A binder for this site must cover exposed aromatic rings while satisfying the charged side chains around them. The target is a trafficking protein particle complex subunit from Endogonaceae, and the starting design is a helical, 64-residue minibinder.

Target sequence: MTIRNNSEYVISSKPFQRPSLQATMGSPYYFVIIGSKDNPVYEADLAPTSRPSSAADGIKFIIHSALDIVEEIQWNTNATYLKVVDKFNEFLISAFVSAGNTKFMLLHDTKSEDSIKNFFQDVHELYLKVLMNPFYEFNQPITNSYFDGKVRLIAKRFL

Starting binder: DRVESYAERLSFFLQGDSEAQERLARAYERYESSGGKPEDKEEFFAELEEIFADYMSKHSRSSQ

Computed backbone of the complex, before any changes:
């Protein structure tokens, strides 16, 4: 409603302002590990409170759109930590690519590059320990609750 | 191409909301017709983000 306001008229500096995405979808913090075939390996909703399932689907849209950008960047660099690769409204998407084309992606709203880098480095170290398990098959889902608990502790420490 | 990636994925995400899909299609057509300059890309993403936010606001409330 372009004319809607409590005062019922517009001196008209702007069209109707909508709530931020955080007001609609909750905290942005969501982490994924995506395998070499763009398959899910691990997901963690790091928000402090639960969100409706529609919000989770919207977050996945944002992350998978940013994955297309990560894959384009990989053609031009050997870097592992890619930093912020995309922005969508107030949300930032940061990425880290491990050997074997395994992508770690975090949706967040923090400006501290050091915090995000430390998060990825520690989770990547944890992931490498999963790869050392002779019963784990590369590129398969990680369903280990110990891994999940450790990821959440790392997130609490740096995010 | 970031524009194409987002347009395709959002169109799929908007399944069941033909008004939102049409709005996206018009925004994409305007971008293509304009020659794809940086200003046009920013305008496209501003509209795409509005379409997404409107969809999320509408469906977040109705899914309660």
């Amino acid at each position: 409603m372009t004319i809607r306001n409590n005062s019922e008229y517009v001196i008209s500096s702007k069209p109707f302002q909508r709530p931020s995405l955080q007001a609609t979808m909750g905290s942005p913090y969501y982490f994924v590990i995506i395998g070499s075939k763009d398959n899910p390996v691990y997901e963690a909703d790091l928000a402090p409170t639960s969100r409706p399932s529609s919000a989770a689907d919207g977050i996945k849209f944002i992350i998978h759109s940013a994955l297309d950008i990560v894959e384009e960047i990989q053609w031009n660099t050997n870097a592992t930590y890619l930093k912020v690769v995309d922005k969508f409204n107030e949300f930032l998407i940061s990425a880290f690519v491990s050997a074997g084309n395994t992508k770690f992606m975090l949706l967040h709203d923090t400006k501290s590059e050091d915090s995000i880098k430390n998060f990825f480095q520690d989770v990547h170290e944890l992931y490498l320990k999963v790869l050392m398990n002779p019963f784990y098959e590369f590129n398969q889902p990680i369903t280990n609750s110990y891994f999940d608990g450790k990821v959440r502790l790392i997130a609490k420490r740096f995010l | 191409d970031r524009v194409e990636s987002y347009a395709e994925r959002l169109s799929f995400f908007l399944q069941g909301d033909s008004e939102a899909q049409e709005r996206l299609a018009r925004a994409y057509e305007r971008y293509e017709s304009s020659g794809g300059k940086p200003e046009d890309k920013e305008e496209f993403f501003a509209e795409l983000e509005e379409i997404f936010a409107d969809y999320m606001s509408k469906h977040s409330r109705s899914s309660q």

Binder helices 1 and 3 lie across target Phe61 and Phe88, with target Arg18, Asp68 and Asp86 nearby. Every structure and outcome here is computed, and none is measured.

Each candidate makes swaps in the reference, the best binder so far, and only improvements are carried forward. Residues belong to the binder unless marked as the target's.

## Candidate 1

Problem: What would you anticipate from Arg9Tyr, Phe13His, Asp54Trp and Ser63Gln? Arg9 and Asp54 form salt bridges with target Asp68 and Arg18, respectively. Phe13 covers target Asp57, Gly58 and Phe61, while Ser63 has no steady partner.

Solution: A steep decline in predicted binding. No reliable pose emerges, plausibly because two salt bridges and a nonpolar ring go at once.

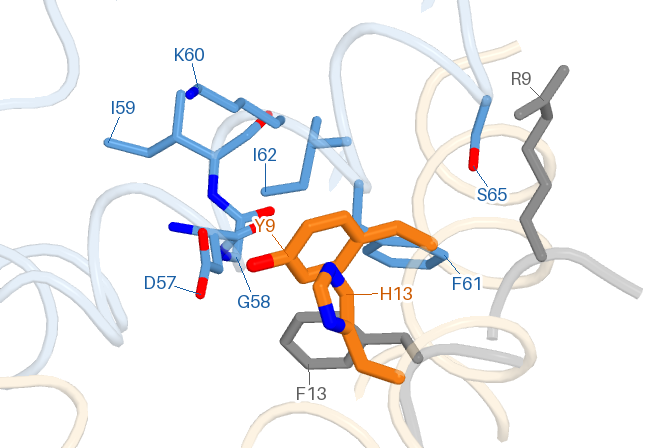
Arg9Tyr and Phe13His overlaid near target Gly58 and Phe61, with old side chains gray, new ones orange and target residues blue. The close-ups each come from a single predicted structure, whose polar contacts are dashed; a bond that most other predictions lack is treated as absent in the text.

## Candidate 2

Problem: Leu10, in helix 1, rests on target Phe61. Does Leu10Phe weaken binding?

Solution: Yes, greatly, in the prediction. The ring reaches target Phe61 and Phe88, but Tyr6 loses its packing against both, suggesting that the extra bulk displaces a neighbor.

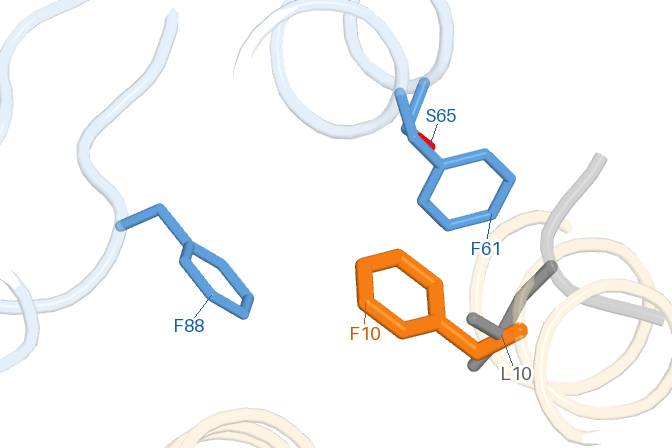
Leu10Phe beside target Phe61, Ser65 and Phe88.

## Candidate 3

Problem: Met56, in helix 3, lies against target Met25 and Gly58. Does Met56Leu improve on the reference?

Solution: No, predicted binding declines. Leucine keeps target Met25 but trades target Gly58 for Thr24, and Ala53 leaves target Arg18. Flexible, unbranched methionine probably fits better.

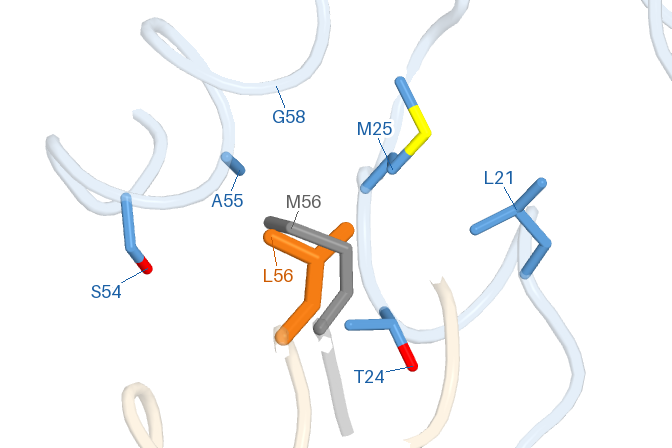
Met56Leu among target Thr24, Met25 and Gly58.

## Candidate 4

Problem: Phe52 nestles among target Leu21, Met25, Gly58, Phe61, Ile62 and Phe88, and Met56 shares part of that patch. Does a variant with Phe52Tyr and Met56Glu lose affinity?

Solution: Yes, predicted affinity falls sharply, leaving the pose uncertain. Burying a hydroxyl and a carboxylate against nonpolar groups is likely costly.

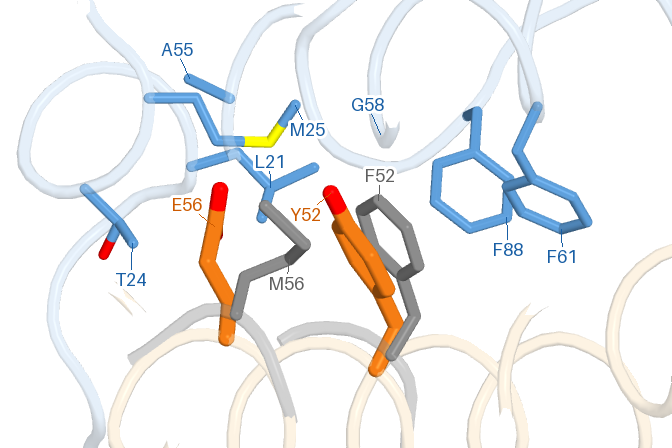
Phe52Tyr and Met56Glu overlaid near target Met25, Phe61 and Phe88.

## Candidate 5

Problem: True or false: Leu10Arg, replacing the leucine against target Phe61, would outperform the reference.

Solution: False, it is predicted to bind far worse, with no dependable placement. A long, charged side chain seems ill suited to this snug, nonpolar spot.

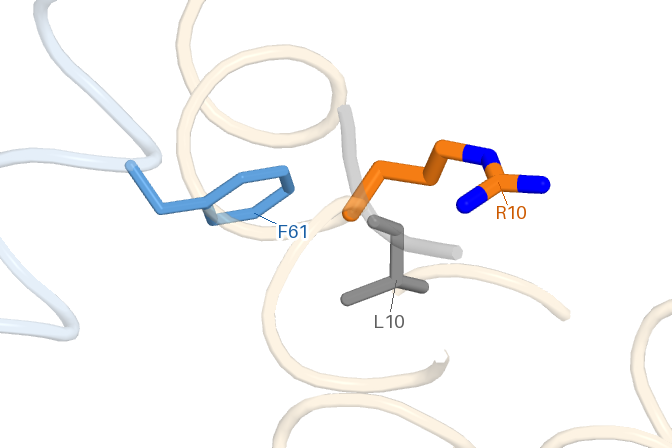
Leu10Arg overlaid beside target Phe61.

## Candidate 6

Problem: Do Leu10Ile, Phe13Val, Phe52His and Ser60Val improve or spoil binding? Leu10, Phe13 and Phe52 all contact target Phe61, while Ser60 grazes target Thr24, Pro52 and Ser54.

Solution: They badly spoil predicted binding, and the pose is unresolved. Shrinking two aromatic side chains may uncover the hydrophobic patch, though no swap is isolated.

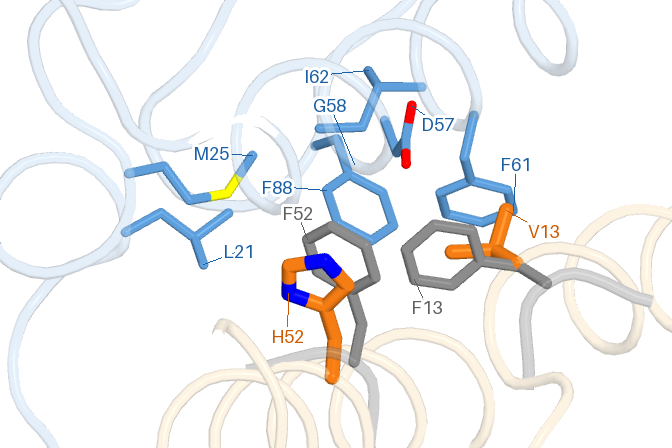
Phe52His and Phe13Val overlaid near target Gly58, Phe61 and Phe88.

## Candidate 7

Problem: Leu48, in helix 3, leans on target Phe88. What would you expect from Leu48Ala?

Solution: A large computed decline. Alanine makes no lasting contact, Arg2 and Tyr6 lose polar bonds to target Asp86, and Ser5 loses its hydrogen bond to target Asp68. Leucine may therefore brace the wider interface.

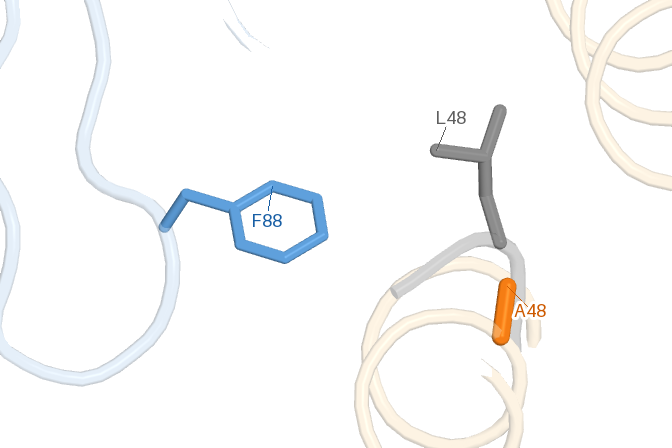
Leu48Ala next to target Phe88.

## Candidate 8

Problem: Gln64 ends the binder without any steady target contact. Does Gln64Tyr weaken binding?

Solution: Yes, modelled binding weakens. Tyrosine finds no partner either, so the contacts do not explain the result.

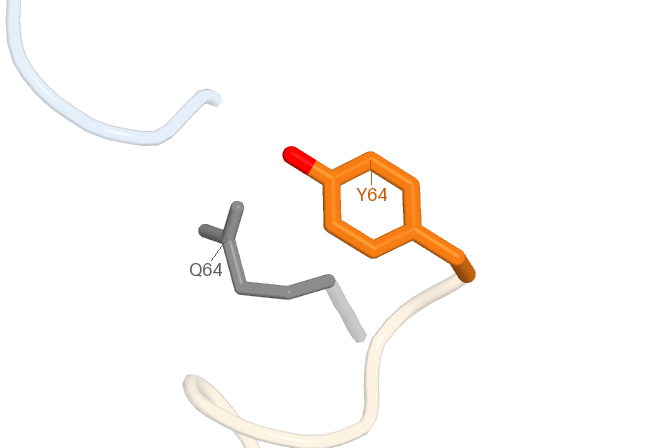
Gln64Tyr with the old binder superimposed and no target residue close enough to draw.

## Candidate 9

Problem: Leu10 meets target Phe61, and Met56 meets target Met25 and Gly58. Do Leu10Ala and Met56Arg improve binding?

Solution: No, predicted binding drops steeply, without a convincing pose. One swap removes nonpolar surface and the other brings charge to a greasy patch, so either could be responsible.

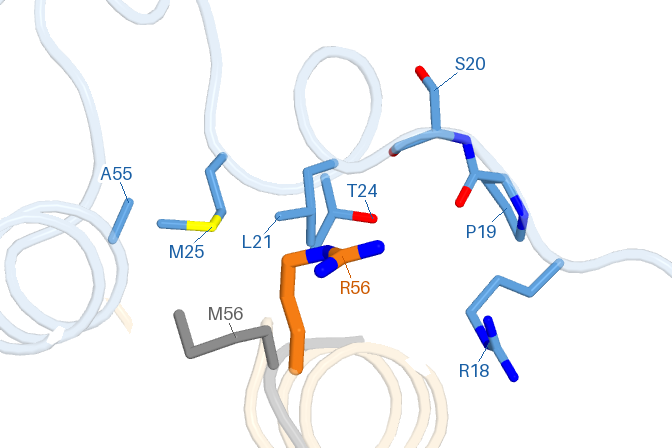
Met56Arg overlaid near target Leu21, Thr24 and Met25.

## Candidate 10

Problem: Asp54 pairs with target Arg18, while Met56 covers target Met25 and Gly58. Do Asp54Ile and Met56Leu cost affinity?

Solution: Yes, much predicted affinity is lost. The binder shifts, Ile54 only brushes target Pro19, and Leu56 keeps just target Met25. The loss exceeds that from Met56Leu alone, suggesting that the salt bridge matters.

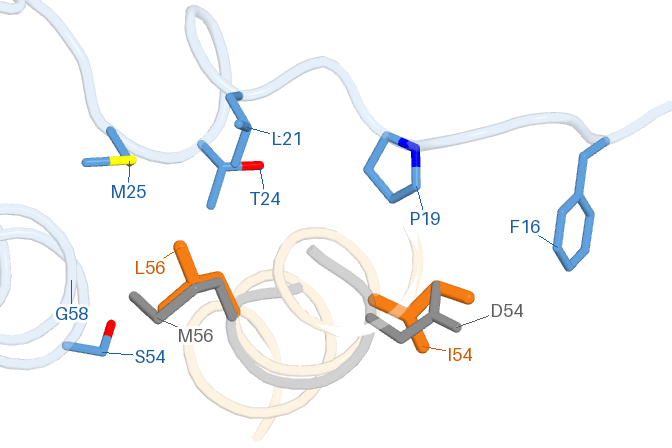
Met56Leu and Asp54Ile near target Pro19 and Met25.

## Candidate 11

Problem: Glu49 lies against target Phe88 and hydrogen bonds to target Asn89's backbone, while Glu50 pairs with target Arg18. True or false: Glu49Phe with Glu50Asp would beat the reference.

Solution: False, it falls far behind in the prediction, with no trustworthy pose. Phenylalanine's inability to hydrogen bond through its side chain may contribute.

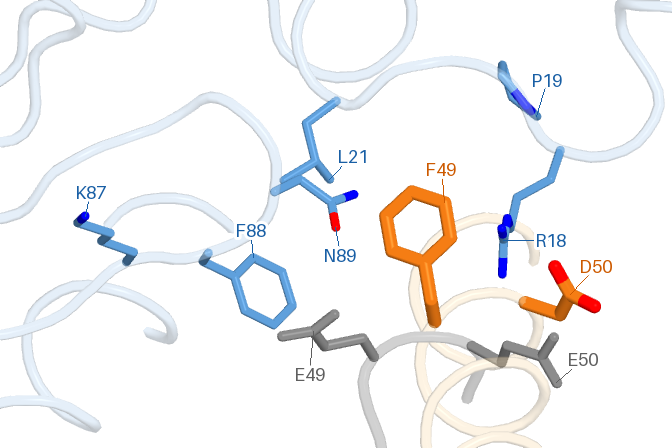
Glu49Phe and Glu50Asp near target Arg18, Phe88 and Asn89.

## Candidate 12

Problem: Ser60, late in helix 3, skims target Thr24, Pro52 and Ser54. Does Ser60Val help or harm binding?

Solution: It helps predicted binding and joins the reference. Valine settles against target Thr24, Ser54 and Ala55, its methyl groups probably filling space that serine leaves open. The other swaps in candidate 6 apparently mask this benefit.

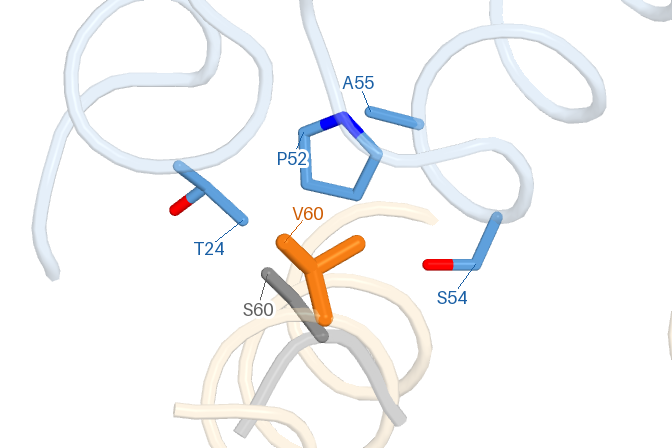
Ser60Val beside target Thr24, Ser54 and Ala55.

## Candidate 13

Problem: Tyr6 sits against target Phe88 and hydrogen bonds to target Asp86, while Leu10 touches target Phe61. What would you anticipate from Tyr6Trp with Leu10Asn?

Solution: A severe predicted decline, with no settled pose. Tryptophan is bulkier and lacks the hydroxyl, and asparagine is polar, so both could disturb helix 1's fit.

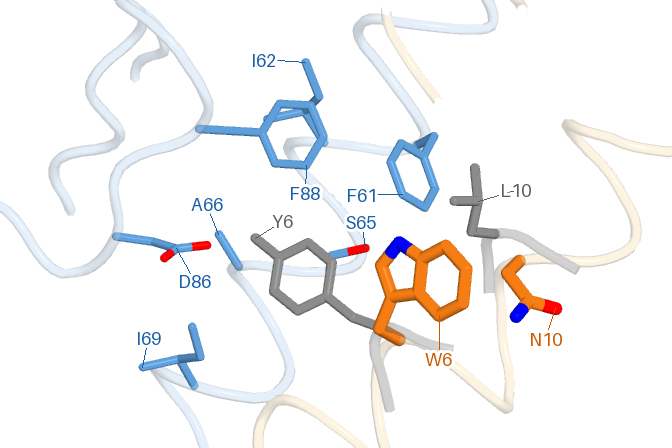
Tyr6Trp and Leu10Asn overlaid near target Phe61, Asp86 and Phe88.

## Candidate 14

Problem: Do Arg2Ile, Arg9Lys, Met56Thr and Arg61Ile weaken binding? Arg2 touches target Ile69, and Arg9 runs along target Phe61, His64 and Ser65 to pair with target Asp68. Met56 contacts target Met25 and Gly58, and Arg61 grazes target Pro19.

Solution: Yes, heavily, according to the model, which cannot place the binder reliably. Lysine keeps the charge but lacks arginine's flat tip, and threonine has less reach than methionine, so lost packing is one possible cause.

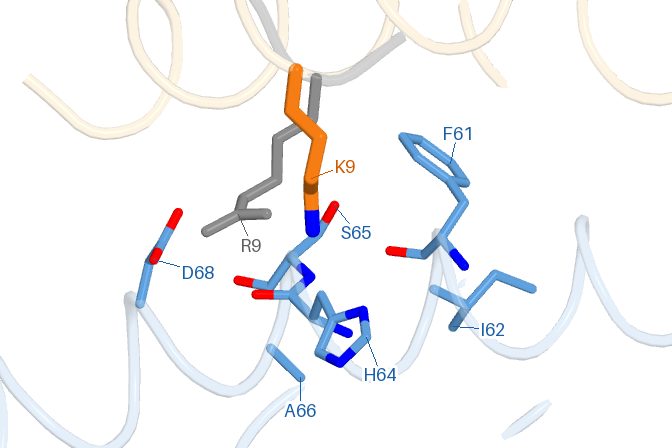
Arg9Lys overlaid near target Phe61, His64 and Asp68.

## Candidate 15

Problem: Leu48 contacts target Phe88, and Met56 contacts target Met25 and Gly58. Does the version with Leu48Tyr and Met56Leu bind better?

Solution: No, it is expected to bind much worse, and its pose is doubtful. Met56Leu alone costs less in an earlier reference, hinting that tyrosine is too large or polar here.

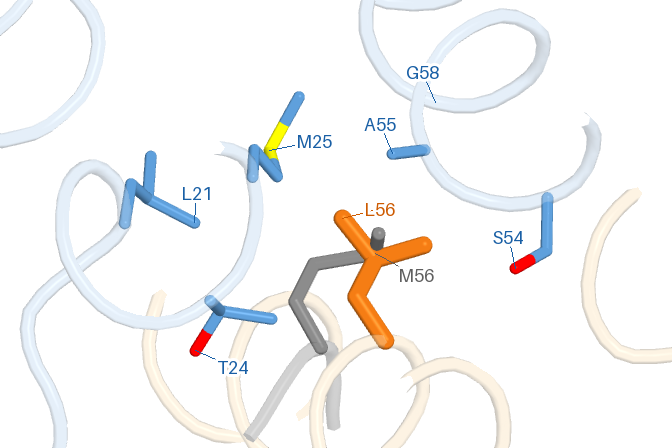
Met56Leu near target Thr24, Met25 and Gly58.

## Candidate 16

Problem: Glu50 both packs against and pairs with target Arg18, while His59 brushes target Ser54. Do Glu50Asp and His59Lys reduce affinity?

Solution: No, predicted affinity rises, and both swaps enter the reference. Asp50 keeps the salt bridge, and Lys59 still only skims target Ser54. A shorter acid may give up less freedom on pairing, but neither swap can be credited separately.

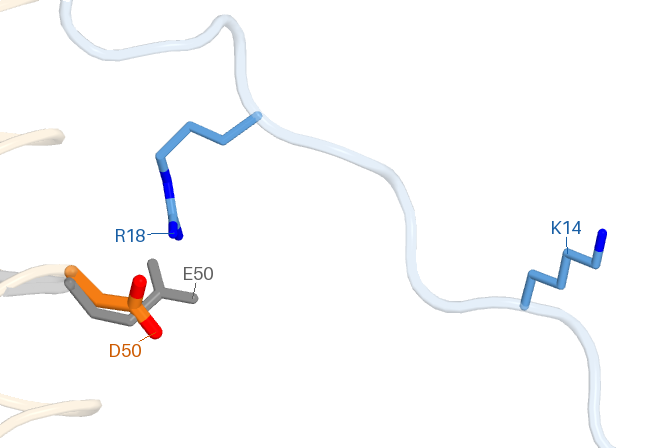
Glu50Asp beside target Lys14 and Arg18.

## Candidate 17

Problem: True or false: Tyr6Lys, Ala53Ser, Met56Leu and Lys59Arg would together outperform the reference. Tyr6 contacts target Ser65, Asp86 and Phe88, and Ala53 touches target Arg18. Met56 covers target Met25 and Gly58, and Lys59 grazes target Ser54.

Solution: False, predicted binding is far poorer. Yet Lys6 and Arg59 form salt bridges with target Asp86 and Asp57, Ser53 hydrogen bonds to target Asn89, and Leu56 adds target Thr24. New polar bonds, which compete with water, may not repay the lost aromatic packing.

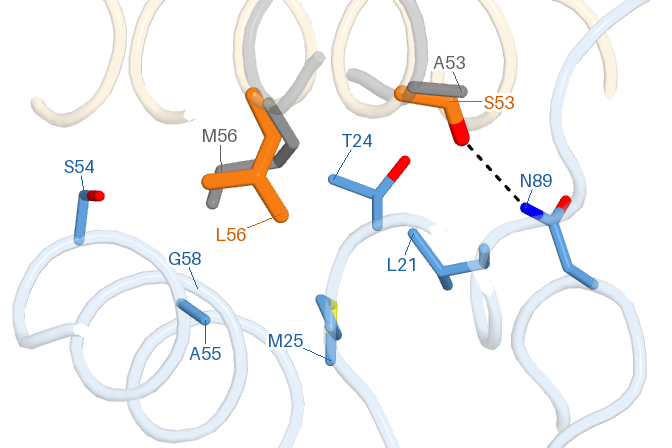
Met56Leu and Ala53Ser near target Thr24, Met25 and Asn89.

## Candidate 18

Problem: Ser5 hydrogen bonds to target Asp68, while Asp54 now only brushes target Arg18. Do Ser5Pro and Asp54Ser improve or spoil binding?

Solution: They spoil modelled binding severely, leaving no clear pose. Proline lacks both the hydroxyl and a backbone amide hydrogen, and may distort helix 1.

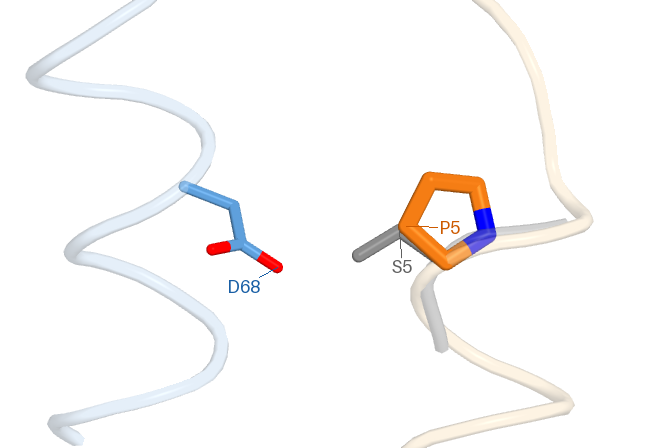
Ser5Pro overlaid beside target Asp68.

## Candidate 19

Problem: What would you expect from Glu32Arg, Glu43Arg, Ala46Arg and Ser57Ala? Glu32 in helix 2 and Glu43 and Ala46 in helix 3 lack steady target contacts, while Ser57 skims target Thr24.

Solution: A predicted improvement, and all four are kept. The arginines find no steady target partner, and Ala57 grazes target Arg18 and Thr24. Elsewhere, Arg2 gains a hydrogen bond to target Lys87's backbone, and Tyr6 gains packing against target Asp86. Altered charge or helix stability might contribute, but the contacts reveal no clear cause.

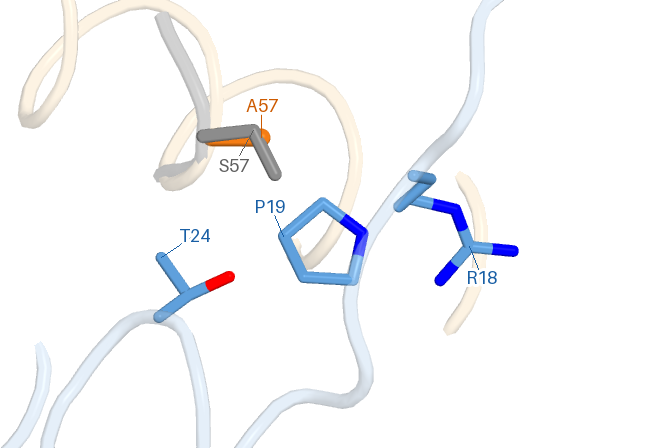
Ser57Ala near target Arg18, Pro19 and Thr24.

## What the predictions favor

The best design carries Glu32Arg, Glu43Arg, Ala46Arg, Glu50Asp, Ser57Ala, His59Lys and Ser60Val, and is predicted to bind far better than the start.

Final binder: DRVESYAERLSFFLQGDSEAQERLARAYERYRSSGGKPEDKERFFRELEDIFADYMAKKVRSSQ

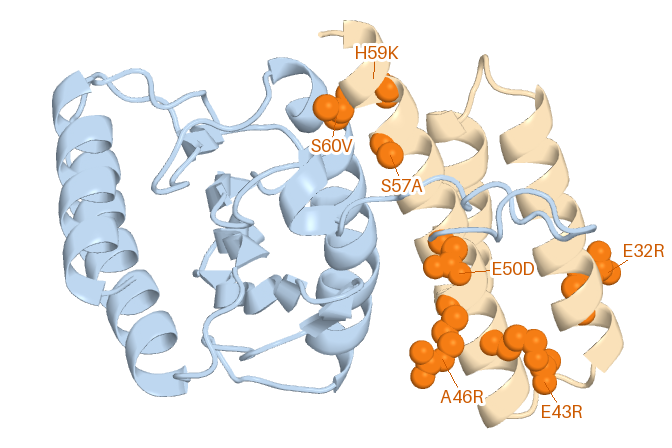
The final complex, with the target pale blue, the binder pale orange and changed side chains as orange spheres.

The predictions favor a closely fitted hydrophobic center: aromatic Tyr6, Phe13 and Phe52 with medium-sized Leu10 and Leu48 around target Phe61 and Phe88, and flexible Met56 against target Met25. Around it, the best design pairs Arg2 and Arg9 with target Asp86 and Asp68, directs acids at positions 50 and 54 toward target Arg18, and keeps hydrogen bonds from Ser5 and Glu49.

Gains come at or beyond the edge, where a small nonpolar valine at position 60 is the only one traced to a single swap. The predictions argue against resizing the central side chains, putting charge among them, or trading their packing for extra polar bonds.